Interviewer: What is the starting design, and how does it sit on its target, a DUF393 domain-containing protein from Nitrososphaeria?

The target sequence: MEKENDKFHFPVLIYDNYCSSCSKFANVIYQLSKKKIEILGHFDIERSTELKELVFSNYPNDPTRMFWYVKRDRAYASRKGLVQVIMDLIGINLGLIRYENVQLVDQKFSKACYIGNNFYSRYGCGDDTKSVIKRISYLIRNTDSIRWNA

The starting minibinder, 94 residues long: GFFSREEYKKISEEIDKKIKKEFPDEEDYKKAKKEYLNSFFDSEEEFLKFAKEFMAEIKKEGEESEEKEEYKILILALEIFNKLIYLNLIKPKQ

Designer: Every structure and outcome here is computed, so each is a plausible but unmeasured prediction. The binder's fourth helix lays Leu74, Ala77, Ile80 and Phe81 across hydrophobic residues on the target's helices. Its third helix meets target Val132, Ile133, Ile136 and Ile140, and its glutamates pair with target Arg79, Lys80 and Arg141.

Interviewer: The first step is Leu78 to Tyr, at a fourth-helix position that grazes target Ile86. Does it enhance predicted affinity?

Designer: No, predicted affinity is diminished, and the starting design stays. Tyrosine also just grazes target Ile86, while the third helix's contacts shift and binder Ile58 leaves target Ile140. The ring may disturb its neighbours without adding useful packing.

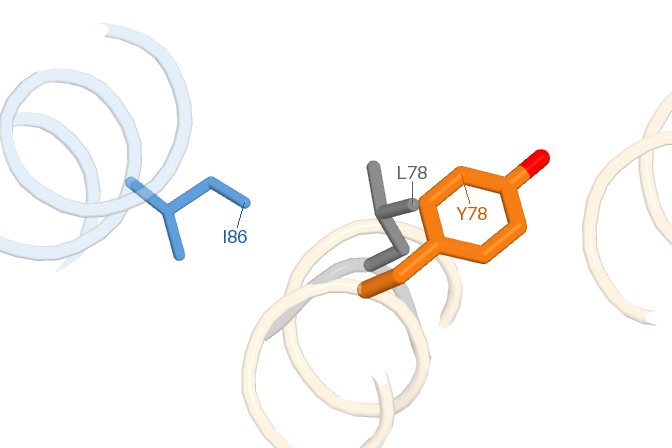
Binder Leu78 to Tyr beside target Ile86, with the old side chain gray, the new one orange and target residues blue. Each close-up shows one of several predicted models, with close polar atoms joined by dashes; the text follows the consensus of the predictions, so the two can differ.

Interviewer: Next come Phe2 to His and Phe81 to Val. Binder Phe2, in the opening loop, touches target Met87, while Phe81 nestles among target Phe25, Ile29, Leu32, Ile86 and Leu89. Is this predicted to be a better binder?

Designer: No, a poorer one. Histidine moves to target Val83, and valine reaches only target Ile86. Losing the large ring from that hydrophobic patch is a likely cause, though neither substitution is isolated.

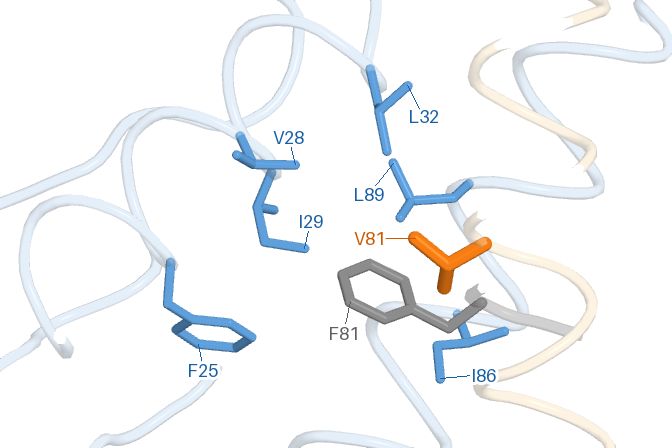
Binder Phe81 to Val among target Phe25, Val28, Ile29, Leu32, Ile86 and Leu89.

Interviewer: Binder Leu74 rests against target Arg79, Leu82 and Val83. Does Leu74 to Val improve modelled binding?

Designer: No, it comes out about the same, so leucine stays. Valine keeps only target Arg79, but the pose shifts and binder Leu78 picks up target Leu82, which may compensate.

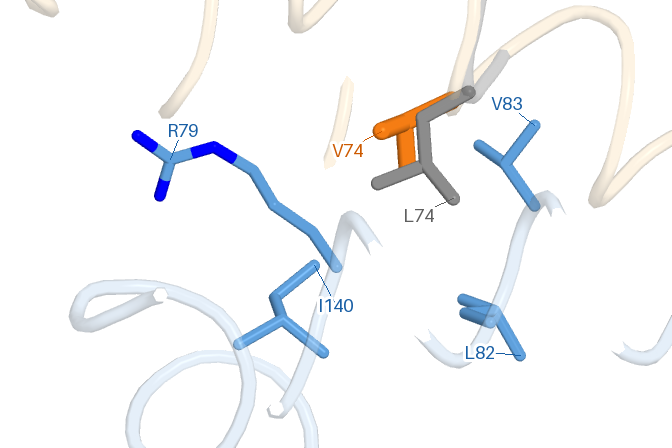
Binder Leu74 to Val with target Arg79, Leu82, Val83 and Ile140.

Interviewer: Take Tyr71 to Ala with Phe81 to Asp. Binder Tyr71, also in the fourth helix, lies against target Arg79 and hydrogen-bonds to it, and Phe81 covers the hydrophobic patch. Is expected affinity enhanced?

Designer: No, it is greatly diminished, and no reliable bound arrangement emerges. Burying a charge among nonpolar side chains is probably costly, and losing the tyrosine may add to that.

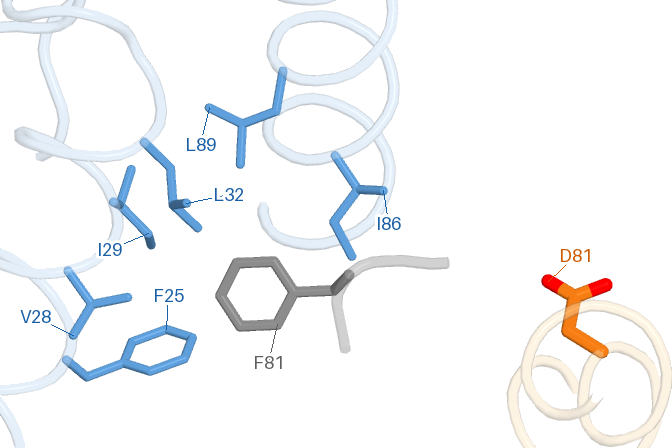
Binder Phe81 to Asp, laid onto the earlier design's pose, with target Phe25, Val28, Ile29, Leu32, Ile86 and Leu89.

Interviewer: In the binder's second helix, Phe40 touches target Val28 and Gln31. In its third, Glu61 forms a salt bridge with target Arg141. Do Phe40 to Leu and Glu61 to Lys make a better binder?

Designer: No, the designs are predicted to be on par, and neither substitution is kept. Leucine only brushes target Val28, and lysine puts a positive charge near target Arg141. Both look unfavorable, so the contacts don't explain the tolerance.

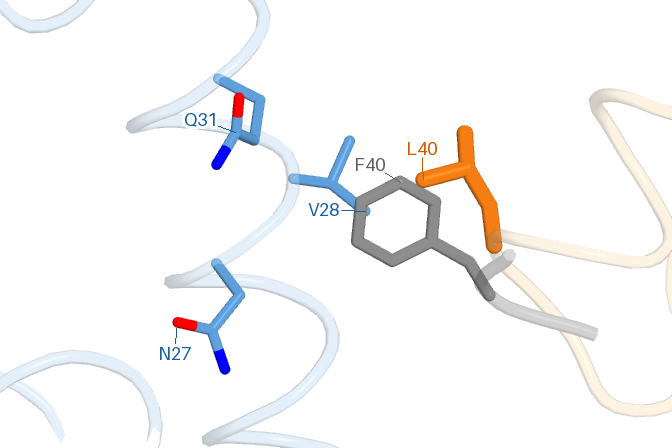
Binder Phe40 to Leu with target Asn27, Val28 and Gln31.

Interviewer: Binder Tyr8, in the first helix, skims target Met87 and Ile90, and Ile58, in the third, meets target Ile140. Are Tyr8 to Pro and Ile58 to Tyr an improvement?

Designer: No, a large predicted regression, with the binder's placement uncertain. Proline may disrupt the first helix, or tyrosine may crowd the interface.

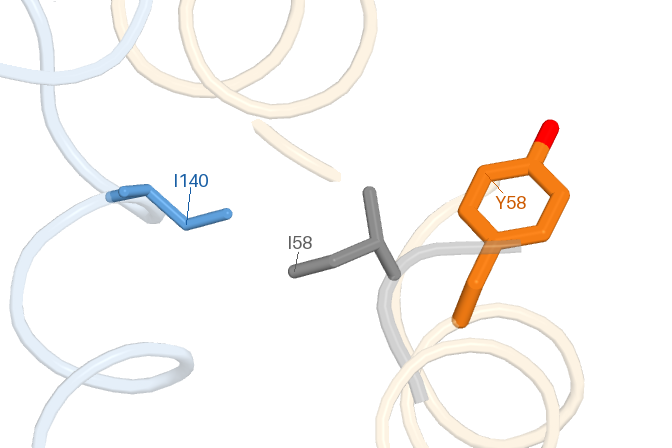
Binder Ile58 to Tyr, laid onto the earlier design's pose, beside target Ile140.

Interviewer: Now Phe3 to Glu and Leu74 to Pro. Binder Phe3, in the opening loop, touches target Met87, and Leu74 sits against target Arg79, Leu82 and Val83. Is affinity enhanced?

Designer: No, computed affinity falls steeply, and there is no dependable pose. Proline lacks the backbone hydrogen bond donor a helix uses, and glutamate suits a methionine neighbour poorly, so either could be responsible.

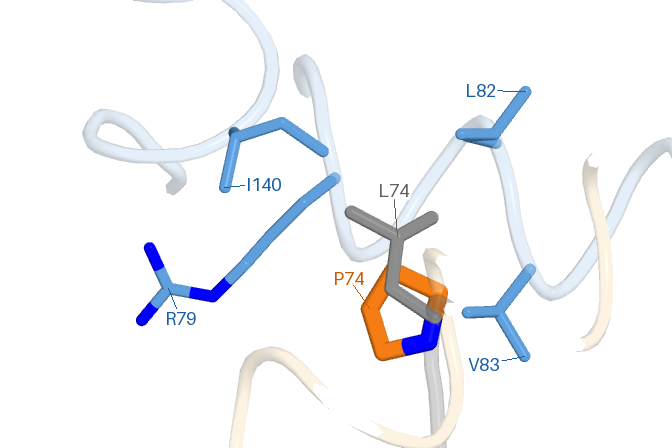
Binder Leu74 to Pro with target Arg79, Leu82, Val83 and Ile140.

Interviewer: What about Phe2 to Pro with Arg5 to Glu? Binder Phe2 touches target Met87, while Arg5, in the first helix, has no lasting target contact. Is this the better binder?

Designer: No, they are on par in the predictions, so the starting design remains. Proline settles against target Val83, and glutamate finds no steady partner. These positions seem fairly tolerant.

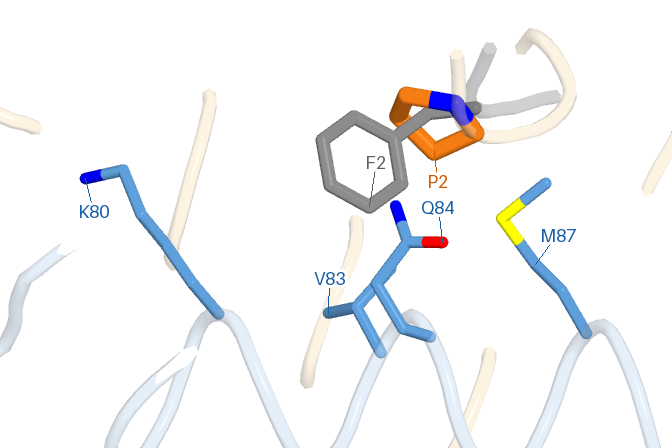
Binder Phe2 to Pro with target Lys80, Val83, Gln84 and Met87.

Interviewer: Binder Ala77, in the fourth helix, touches target Ile86. Does Ala77 to Leu improve binding?

Designer: Yes, it is a predicted improvement and becomes the best design so far. Leucine spans target Val83, Ile86 and Met87, probably filling hydrophobic space that alanine leaves empty. Binder Phe3, Tyr8 and Ile11 also gain target Leu96, Ile90 and Leu94 respectively, though some contacts with target Gln31 and Ile133 go.

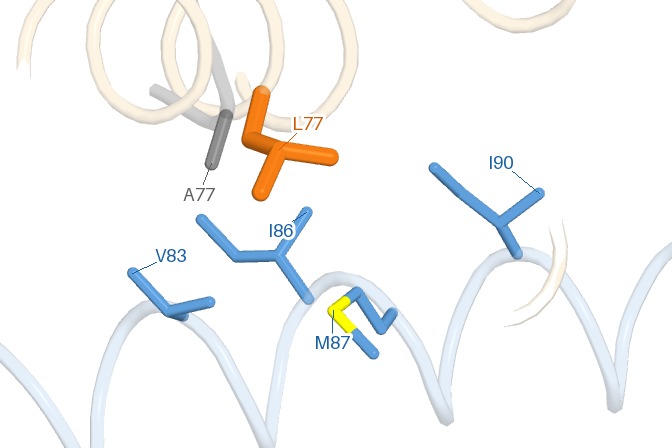
Binder Ala77 to Leu with target Val83, Ile86, Met87 and Ile90.

Interviewer: With Leu77 carried forward, this step makes Ile80 to Met and Leu89 to Gln in the binder's fourth helix. Ile80 touches target Ile90, and the binder's Leu89 covers target Val28, Gln31 and Leu32. Is affinity enhanced?

Designer: No, it is predicted to be greatly diminished. Methionine still meets target Ile90, although binder Tyr8 and Ile11 lose it, and glutamine holds no steady contact. Lost hydrophobic cover may be the cause, but the two effects can't be separated.

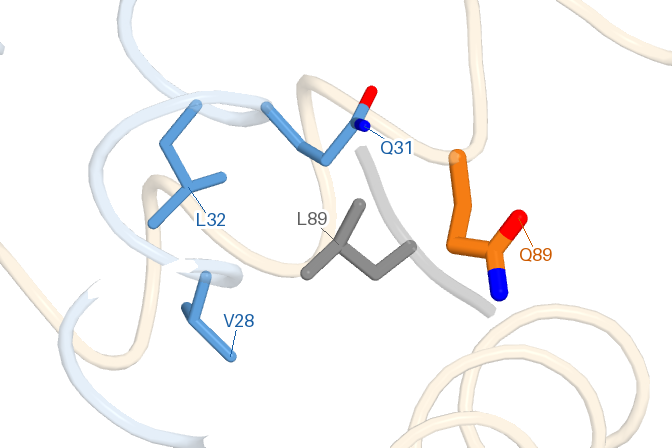
Binder Leu89 to Gln with target Val28, Gln31 and Leu32.

Interviewer: Binder Phe54, in the third helix, now lies on target Ile136 and Ile140. Asn88, in the fourth, touches target Leu32 and hydrogen-bonds to target Lys34. Do Phe54 to Asp and Asn88 to Ser give a better binder?

Designer: No, a far poorer one is predicted, with no trustworthy placement. Aspartate probably fits badly against the isoleucines, and serine may be too short to reach the lysine.

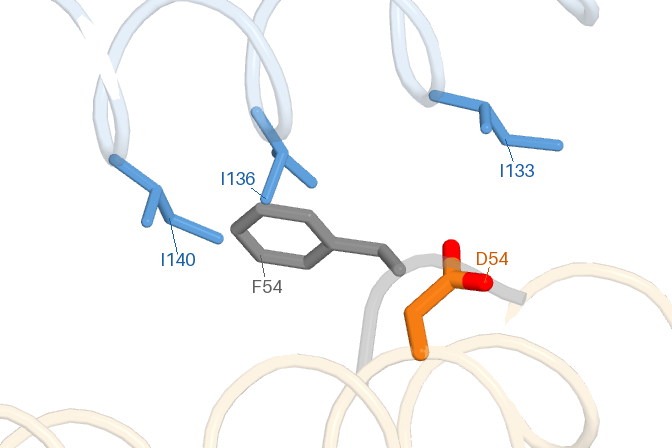
Binder Phe54 to Asp with target Ile133, Ile136 and Ile140.

Interviewer: Returning to binder Leu89, over target Val28, Gln31 and Leu32, is Leu89 to Pro alone an improvement?

Designer: No, modelled binding regresses sharply. Like glutamine, proline keeps no stable contact, which suggests that the leucine's packing matters. Proline may also distort the helix.

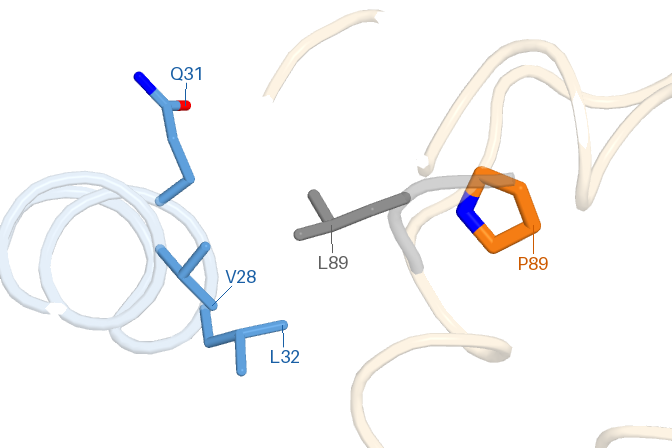
Binder Leu89 to Pro with target Val28, Gln31 and Leu32.

Interviewer: Binder Leu77 spans target Val83, Ile86 and Met87, and Ile80 meets target Ile90. Do Leu77 to Ala and Ile80 to Val enhance affinity over the best design so far?

Designer: No, expected affinity is diminished. Alanine reaches only target Ile86, while valine keeps target Ile90. That fits the earlier gain from leucine alone, though valine may contribute.

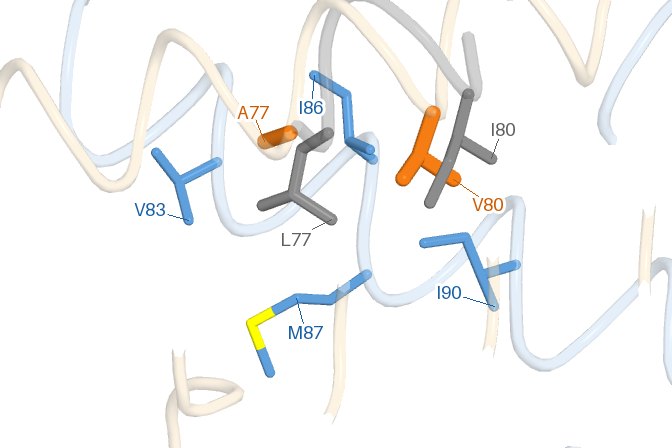
Binder Leu77 to Ala and Ile80 to Val with target Val83, Ile86, Met87 and Ile90.

Interviewer: And Leu74 to Ala with Leu77 to Phe? Together these binder leucines cover target Arg79, Leu82, Val83, Ile86 and Met87. Is that version the better binder?

Designer: No, it is predicted to be much poorer, and its position on the target is unresolved. Alanine may leave a gap, and phenylalanine may overfill the space that suits leucine.

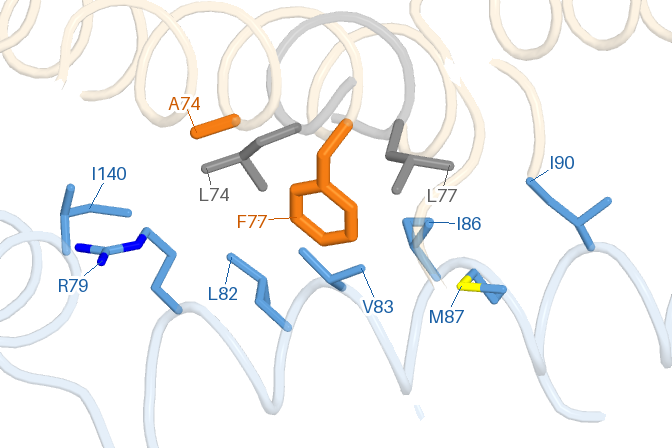
Binder Leu77 to Phe and Leu74 to Ala with target Arg79, Leu82, Val83, Ile86, Met87, Ile90 and Ile140.

Interviewer: Binder Asp42 sits in a loop without a steady target partner, while Asn88 touches target Leu32 and hydrogen-bonds to target Lys34. Do Asp42 to Gly and Asn88 to Glu improve binding?

Designer: Yes, an improvement is predicted, and both join Leu77 in the best design so far. Glutamate keeps target Leu32 and forms a salt bridge with target Lys34, a plausible source of the gain. Glycine makes no steady contact but might ease the loop's turn, so neither gets sole credit.

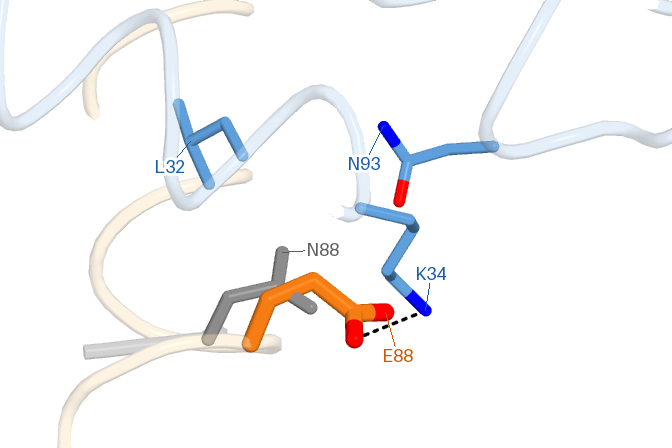
Binder Asn88 to Glu with target Leu32, Lys34 and Asn93.

Interviewer: In that design, binder Glu61 lies against target Ile140 and Arg141, pairing with the arginine's charge, and Ile80 still meets target Ile90. Do Glu61 to Gln and Ile80 to Val enhance affinity?

Designer: No, computed affinity is diminished. Both keep their packing partners. Glutamine trades the salt bridge for hydrogen bonds to target Ser137, while binder Glu64 takes over target Arg141. Since lysine at 61 is tolerated in an earlier pair, charge loss is a doubtful explanation. Valine at 80 appears in both this decline and an earlier one, but never alone.

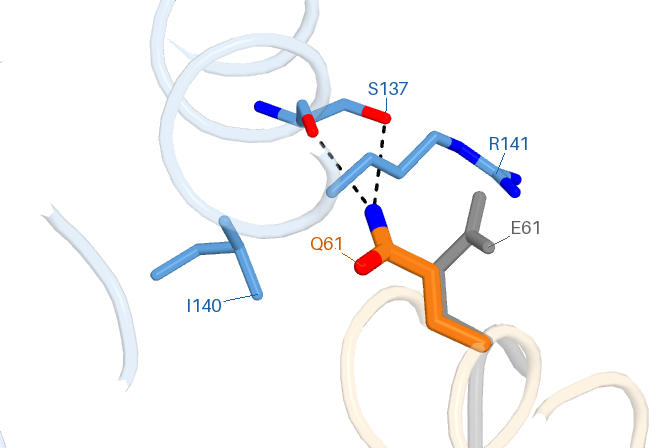
Binder Glu61 to Gln with target Ser137, Ile140 and Arg141.

Interviewer: Binder Leu74 now touches target Arg79 and Val83. Is Leu74 to Ile an improvement?

Designer: No, a large predicted regression. Isoleucine keeps both partners, but binder Glu61, Leu77 and Leu78 lose target Ile140, Met87 and Ile86 respectively. Its shape may unsettle the surrounding packing. Yet valine, which also branches near the backbone, is tolerated in the starting design, so branching alone doesn't explain it.

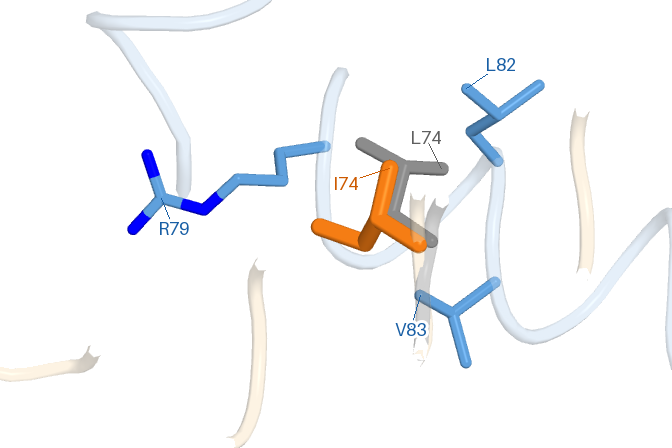
Binder Leu74 to Ile with target Arg79, Leu82 and Val83.

Interviewer: Which design is best overall?

Designer: The one carrying Asp42 to Gly, Ala77 to Leu and Asn88 to Glu. It is predicted to bind far better than the start, with a confidently modelled interface.

Its sequence: GFFSREEYKKISEEIDKKIKKEFPDEEDYKKAKKEYLNSFFGSEEEFLKFAKEFMAEIKKEGEESEEKEEYKILILLLEIFNKLIYLELIKPKQ

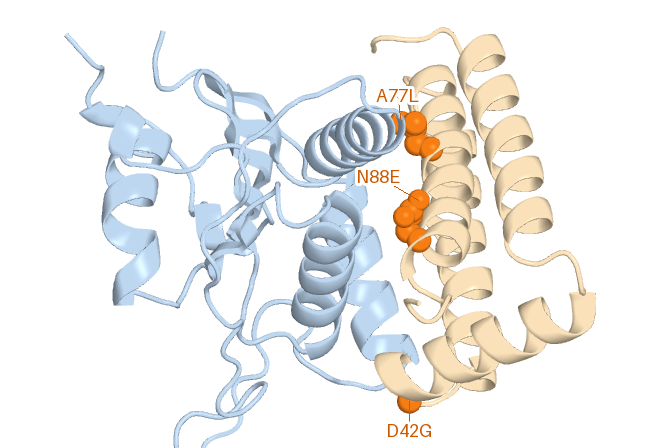
The whole final complex, with the target pale blue, the binder pale orange and the side chains that differ from the start as orange spheres.

Interviewer: What does this target want from a binder?

Designer: The predictions favor an intact fourth helix with a closely fitted hydrophobic face. Binder Phe81 supplies a large ring for the patch around target Phe25 and Ile86, Leu77 spans target Val83, Ile86 and Met87, and binder Leu89 covers target Gln31 and Leu32. Leucine is the safest choice at binder positions 74 and 78, as are isoleucine at 80 and phenylalanine at 54. Around that face, the favored design sets glutamates against the target's Lys34, Arg79 and Arg141, though the last pairing seems dispensable.

The predictions disfavor prolines in the helices and variants that put aspartate against hydrophobic patches or shrink binder positions 77 or 81, although much of that evidence comes from paired substitutions. Extra bulk is not enough either: variants with new aromatic rings at binder positions 58, 77 or 78 all have poorer predicted binding.